Designing a minibinder against RNA polymerase subunit sigma-70

The target is a sigma-70 family protein from Eubacteriales, or possibly one domain of it. Sigma factors guide bacterial RNA polymerase to promoters.

Target sequence: MDDSLIIDLYFERNEQAIAETQSKYGRLCASIAGGILKCHEDAEEAVSTSYVKLWNAIPPKRPESLCGYLCRIVRNTALNVYDSMKRRSCEELYGELADVIPDTKTSDDHFDSAEIAGHLNEFLRNSKPKNRDIFTGRYYFNLSVREIADRMGMTETAVKTRLSRIRADLREYLVENGVSVD

Starting binder: MSFDFSEIFKDAGFSEGDIISIVIATVIYQKNKNIDALKYAKKKLEELIEKNPSYAEYLQPHLDYTKKKLE

Folding the sequences together gives this model.
């Protein structure tokens, strides 16, 4: 079906418009979303969301290119999902460190981020280079376990196990150096 | 294969201490909701990314977190 006829279906509020769009452009949409999102289920959800966005945008929008407009929606939707996943991953990292890094109570002990950062830097400087790289890649640069595994030539399970051991060692180090962990 | 974060730090023109302090300030915010720590982290991340745009991929998730929490 010609794109202009598909657009006319959208203006008519005929839900066949979605079916025709999916029939004609579904593989292209899946390719675009799949290039951004590694999980197949997340990519499929992004494409489905994009059809809803297209349905709500036409009318009143009448794009010069239905294909080009749809591709922009799919790419932007997939990028928003990707960015949201990265933010949630970042929260997980801070939570993991919060369990081993003590509260700074500036009113009582005059702790601040510089003091804790100094202890952490010393811990990493005394660590084996491999452990330092895994820790900083994960917690400073927000690399996924898979990204670290790929770069380090390790399995994901080995990376997870190593990170767990490094966190336990860090907690012990902080306790030994008089830093309270609550 | 292995990688060496030391080369990233040298290329970016900042030290590990800068990144460590930013991450710790963000953790302090998460533990006790210290807004000043979060504002400090956001400001330093913006400065580092502006100075070193090629490393934005690695730092942007931290910056995005600070922006979201300051909304």
């Amino acid at each position: 079906m010609d794109d202009s006829l598909i657009i006319d279906l959208y203006f008519e509020r005929n839900e066949q418009a979605i079916a025709e769009t999916q029939s004609k452009y579904g593989r292209l949409c899946a390719s675009i979303a799949g290039g951004i999102l590694k999980c197949h289920e997340d990519a499929e959800e992004a494409v489905s969301t994009s059809y809803v966005k297209l349905w709500n945008a036409i009318p009143p929008k009448r794009p010069e290119s239905l294909c080009g407009y749809l591709c922009r929606i799919v790419r932007n939707t997939a990028l928003n999902v990707y960015d949201s996943m990265k933010r949630r991953s970042c929260e997980e990292l801070y939570g993991e460190l919060a369990d081993v890094i003590p509260d700074t109570k500036t009113s009582d002990d005059h702790f601040d981020s510089a003091e804790i950062a100094g202890h952490l830097n010393e811990f990493l400087r005394n660590s084996k280079p491999k452990n330092r790289d895994i820790f900083t890649g994960r917690y400073y640069f927000n690399l996924s376990v898979r990204e670290i595994a790929d770069r380090m030539g390790m399995t994901e399970t080995a990376v997870k196990t190593r990170l767990s051991r490094i966190r336990a060692d860090l907690r012990e180090y902080l306790v030994e150096n008089g830093v309270s962990v609550d | 294969m292995s990688f060496d974060f030391s080369e990233i730090f040298k290329d970016a023109g900042f030290s590990e201490g800068d990144i460590i302090s930013i991450v710790i300030a963000t953790v302090i915010y998460q533990k006790n909701k210290n807004i000043d720590a979060l504002k400090y982290a956001k400001k330093k991340l913006e400065e580092l990314i502006e100075k070193n745009p090629s490393y934005a991929e690695y730092l942007q998730p931290h910056l995005d977190y600070t922006k979201k929490k300051l909304e």

The site is mostly helical and includes the target's stretches from D83 to R125 and from R132 to R151. The binder has 71 residues, so any higher number belongs to the target. All structures and binding outcomes here are computed, and none is measured in an experiment. Each mutant is built from, and compared with, the current lead, which is at first the starting binder.

Is G17E an improvement or a regression? Prediction: neither, it performs on par. G17, in binder helix 2, has no lasting contact, and the glutamate only brushes the target's A117, G118 and N121. Binder N32 gains a hydrogen bond to T104, to no evident benefit. The swap is set aside.

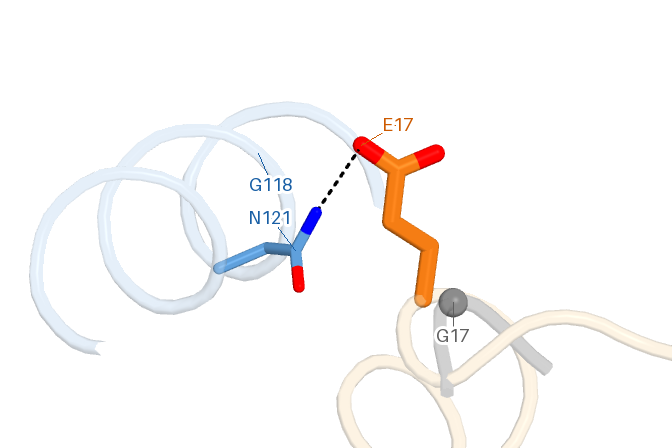
G17E near the target's G118 and N121, with the old side chain gray, the new one orange and target residues blue. Each close-up shows one of several predicted models, with close polar atoms joined by dashes; the text goes by what most predictions agree on, which may be fewer bonds.

Do F5W, K31L, D64A and Y65Q together weaken binding? Prediction: yes, severely. The mutant cannot be placed reliably, so only the old contacts offer clues. F5 lies against the target's D133, T136, G137, F141 and L143, where tryptophan may be too large. Leucine cannot make K31's salt bridge to D103 or its backbone hydrogen bonds to A98 and I101. D64 touches R87, and Y65 covers E91 and Y94. Any of these swaps could be responsible, and none is kept.

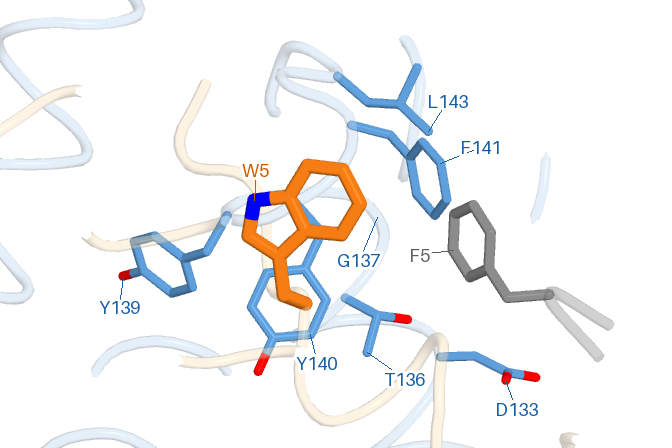
F5W laid onto the earlier design's pose, near the target's D133, T136, G137, F141 and L143.

Do S6K, G17E, T26L and Y65W do anything to binding? Prediction: yes, they strengthen it. In helix 4, W65 keeps the tyrosine's contacts with the target's E91 and Y94, extends to R87 and C90, and hydrogen bonds to E91, as binder Q30 now does too. L26 offers Y94 a more hydrophobic neighbor than threonine, E17 hydrogen bonds to N121, and position 6 stays off the target. The broader ring is a plausible contributor, but the credit cannot be divided. This mutant becomes the current lead.

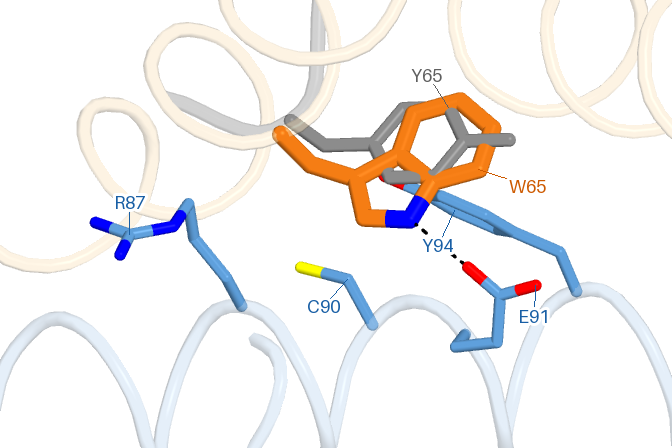
Y65W beside the target's R87, C90, E91 and Y94.

Is the mutant with K6R, L26F, A37D and Y58I a step forward or back? Prediction: a long step back. R6 puts a positive charge near the target's R132, and D37 grazes another acid, D109. F26 still meets Y94, and I58 still meets F141, though without an aromatic ring. Binder H62 loses its hydrogen bond to the Y140 backbone, and I20 leaves N121. Charge repulsion may contribute, and the lead stays.

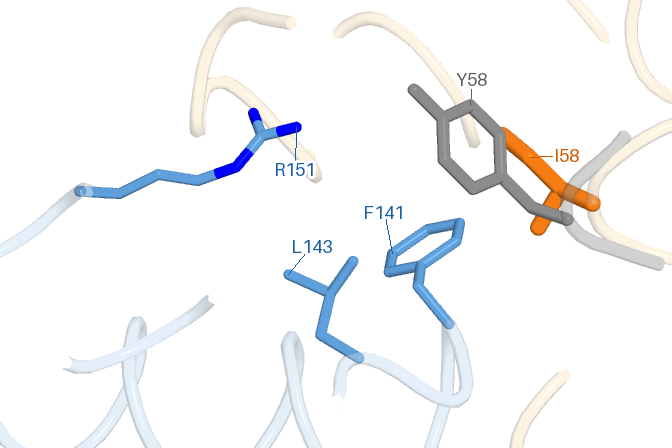
Y58I with the target's F141, L143 and R151.

Do E16D, L26F and D64M weaken binding? Prediction: yes, greatly. D16 trades glancing contacts with the target's N121 and R125 for contact with Y140, M64 settles against D83 and R87, and F26 stays on Y94. These contacts do not explain the drop. L26F is shared with the previous mutant, which makes a bulky ring there a suspect, though it is never tested alone. All are discarded.

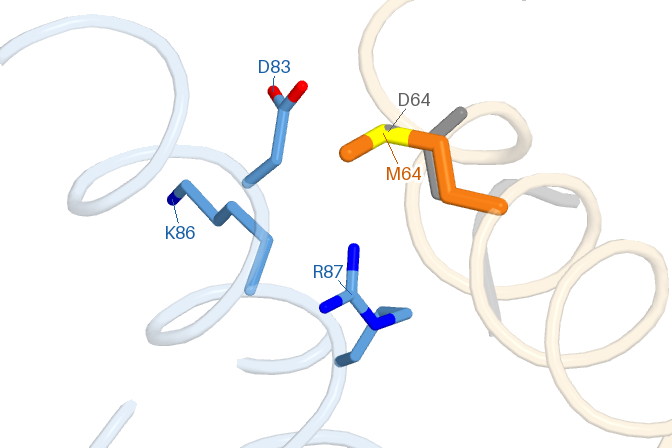
D64M beside the target's D83, K86 and R87.

Do F3L, I28L and K31D change binding at all? Prediction: yes, they weaken it. L3, in the opening loop, reaches beyond the target's R151 to D133, L143 and M152, while L28 keeps S113. D31 replaces the salt bridge to D103 with a like charge and gives up the backbone hydrogen bonds to A98 and I101. Binder Q30 and W65 also lose their bonds to E91. The charge reversal is the likeliest cause, and the lead stands.

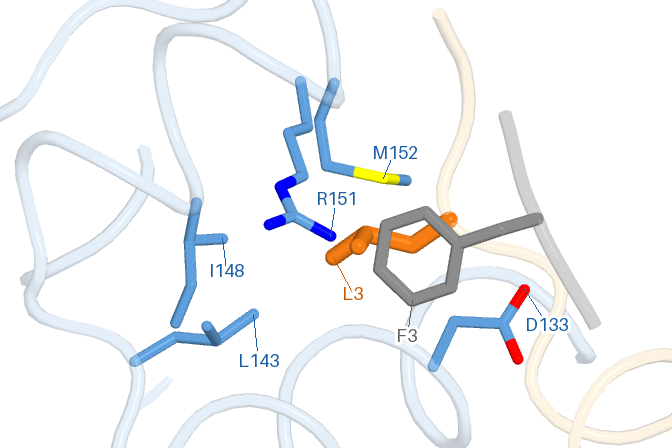
F3L among the target's D133, L143, R151 and M152.

Are F5Y, S21D, Q30H and K69R an improvement or a regression? Prediction: neither, they match the lead. Y5 keeps the target's G137 and F141 while exchanging T136 for D133. D21 still hydrogen bonds to S113 and adds the A114 backbone. H30 retains the contacts with E91 and Y94, and R69 retains the E91 salt bridge. Each new residue seems to do its predecessor's job, and none is adopted.

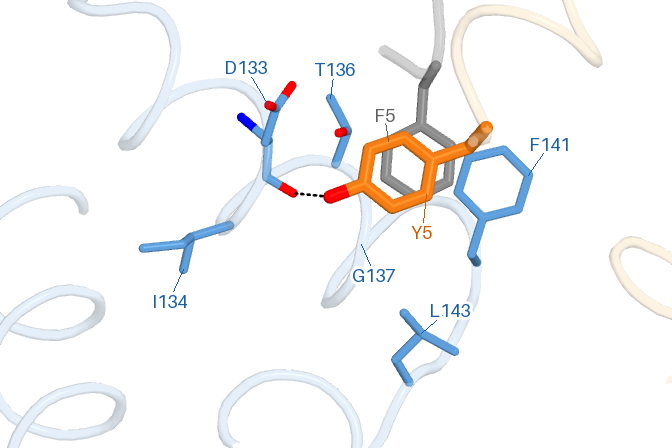
F5Y near the target's D133, T136, G137 and F141.

Does I20A weaken binding? Prediction: no, it strengthens it. I20, in helix 2, presses against the target's A117, L120, N121 and Y140, whereas alanine reaches only A117. Meanwhile, binder I19 and L59 gain contact with F141. This swap is made alone, so the credit is its own. The branched side chain may have been crowding the interface, with its removal letting neighbors settle. I20A joins the lead.

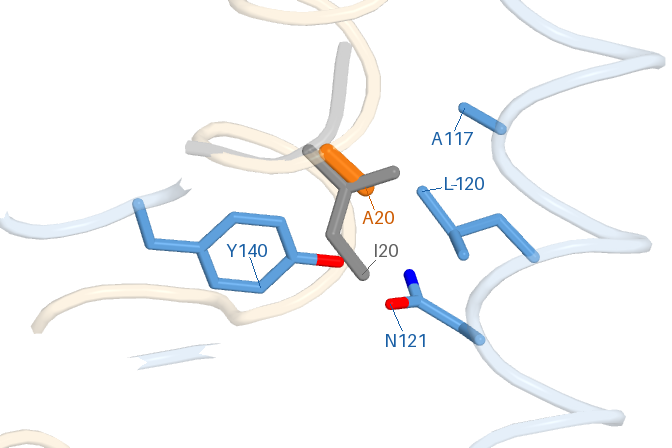
I20A facing the target's A117, L120, N121 and Y140.

Do F3M, I19K, S21E and A25F have any effect on binding? Prediction: yes, they weaken it sharply. K19 keeps the target's Y140 but loses F141, putting a charge where a hydrophobic side chain met both rings. E21 exchanges a hydrogen bond to S113 for contact with A117. F25 moves against S113 as binder I28 leaves it, and M3 only skims R151. The charge at 19 or the bulk at 25 could be at fault. Nothing is carried forward.

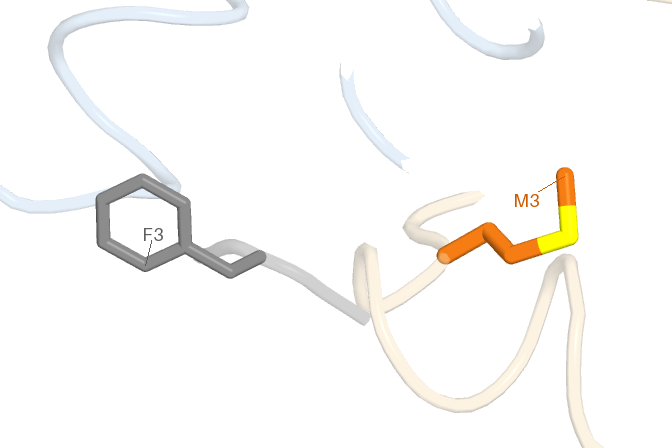
F3M, with the old binder laid onto the new pose and no target residue close enough to draw.

Is the mutant with D11E, I19L and L48I better or worse? Prediction: better. Positions 11 and 48 lack lasting target contacts before and after, and L19 meets Y140 and F141 just as isoleucine does. Around them, binder F14 gains F141, F5 trades L143 for T136, and Y58 forms a backbone hydrogen bond with N142, while F9 leaves Y140 and A20 leaves A117. A subtle repacking may be the reason, but no swap can be singled out. This is the new lead.

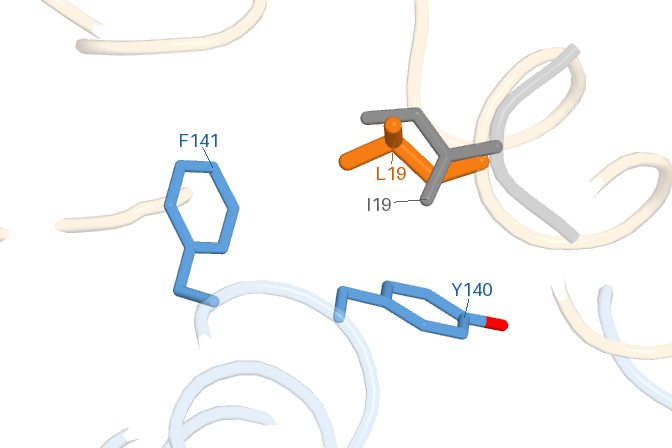
I19L beside the target's Y140 and F141.

Do L19V, L26R and L59A weaken binding? Prediction: yes, by a wide margin. The shorter V19 keeps the target's Y140 but misses F141, and binder F14 loses F141 too. A59 gives up light contact with Y140 and N142, and E16 loses its salt bridge to R132. R26 adds a hydrogen bond to Y94 but brings a charge to a hydrophobic position. Thinner packing around F141 is one plausible reading. The lead is unchanged.

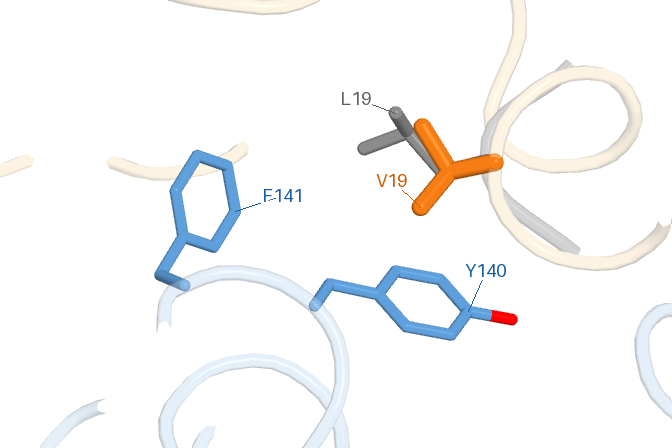
L19V beside the target's Y140 and F141.

Does M1G do anything to binding? Prediction: not really, it is neutral. M1 makes a backbone hydrogen bond with the target's R151, while glycine merely grazes R151 and M152. Binder Y58 and H62 lose hydrogen bonds to N142, and A25 leaves F111, so these contacts appear dispensable. The lead keeps M1.

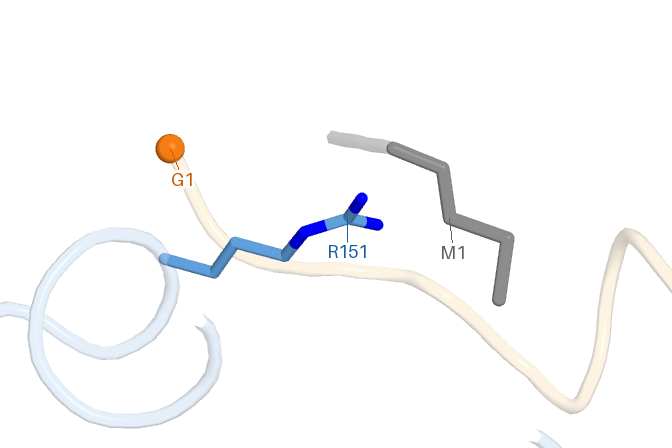
M1G near the target's R151, with the old binder laid onto the new pose.

Are E16Q, L19S, A25G and L59F a gain or a loss? Prediction: a loss. Q16 cannot form the salt bridge to the target's R132. S19 and binder F14 both lose F141, although F59 now reaches it. G25 loses F111, as do binder I28 and A37, and glycine also tends to loosen helices. Reduced hydrophobic cover on both rings may explain the result. These swaps are dropped.

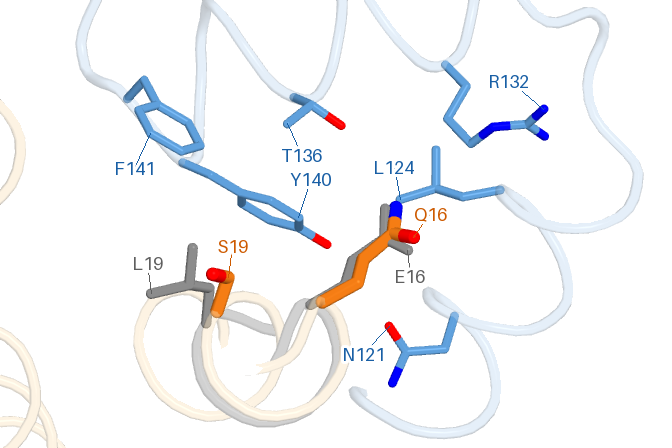
E16Q and L19S near the target's R132, T136, Y140 and F141.

Does I28V weaken binding? Prediction: no, binding looks unaffected. I28 touches the target's T104, F111 and S113, while valine keeps only F111. A smaller hydrophobic side chain apparently suffices here, but with no gain the lead retains I28.

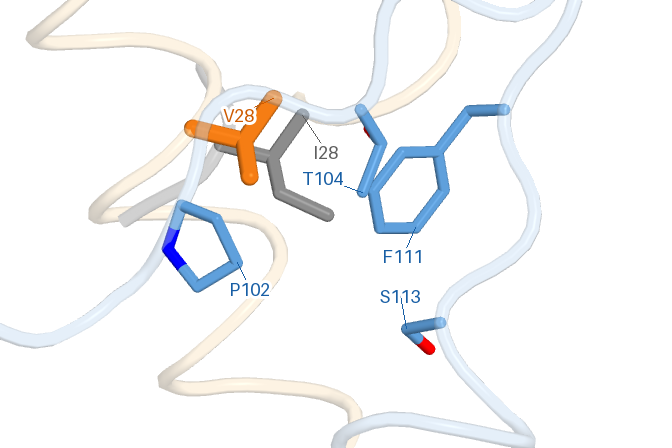
I28V near the target's T104, F111 and S113.

Do E16I, Y55L and W65N alter binding? Prediction: not really, they come out even. I16 gives up the salt bridge to the target's R132 and lies against T136, Y140 and F141. L55 loses a faint contact with F141. N65 keeps only C90, surrendering R87, E91 and Y94. New hydrophobic contact at 16 may offset the loss at 65, or tryptophan may matter less than its contacts suggest. The lead stays.

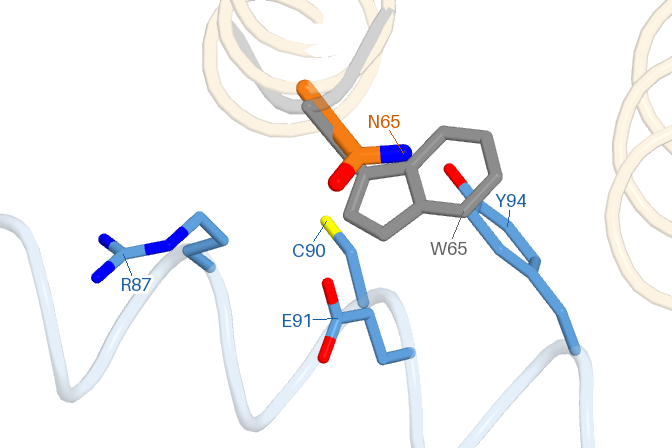
W65N beside the target's R87, C90, E91 and Y94.

The best design overall carries S6K, D11E, G17E, I19L, I20A, T26L, L48I and Y65W. It is predicted to bind far better than the start, with a confidently modelled interface.

Final binder: MSFDFKEIFKEAGFSEEDLASIVIALVIYQKNKNIDALKYAKKKLEEIIEKNPSYAEYLQPHLDWTKKKLE

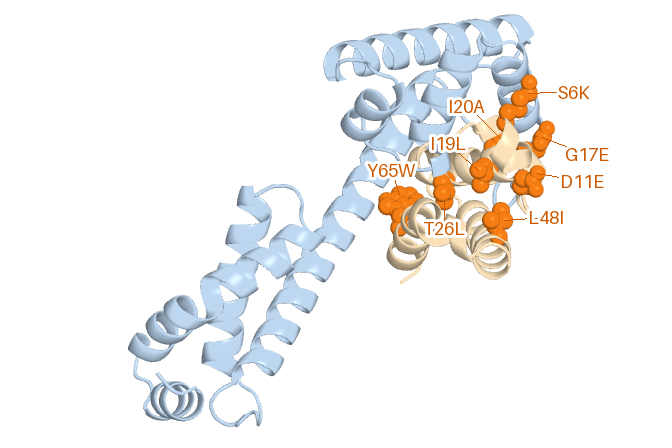
The final complex, with the target pale blue, the binder pale orange and side chains that differ from the start as orange spheres.

What does this target want? The predictions favor hydrophobic cover for its Y140 and F141, supplied by binder F5, F9, F14, L19 and Y58. Leucine or isoleucine suits position 19, while lysine, valine and serine miss F141 and appear only in poorer mutants. Position 20 does better small, the one gain traced to a single swap.

Further along, the predictions favor aliphatic side chains at binder positions 24, 26, 27 and 28, facing the target's surface from Y94 to L120. They favor lysine at 31, opposite D103, and hydrogen bond donors or positive charges at 30 and 69, opposite E91. H62 bonds to Y94 and the Y140 backbone. Tryptophan fits at 65 but is not shown to be essential.

On the evidence of combined swaps, the things to avoid are losing K31, placing like charges near the target's D103, D109 or R132, and putting phenylalanine or arginine at binder position 26.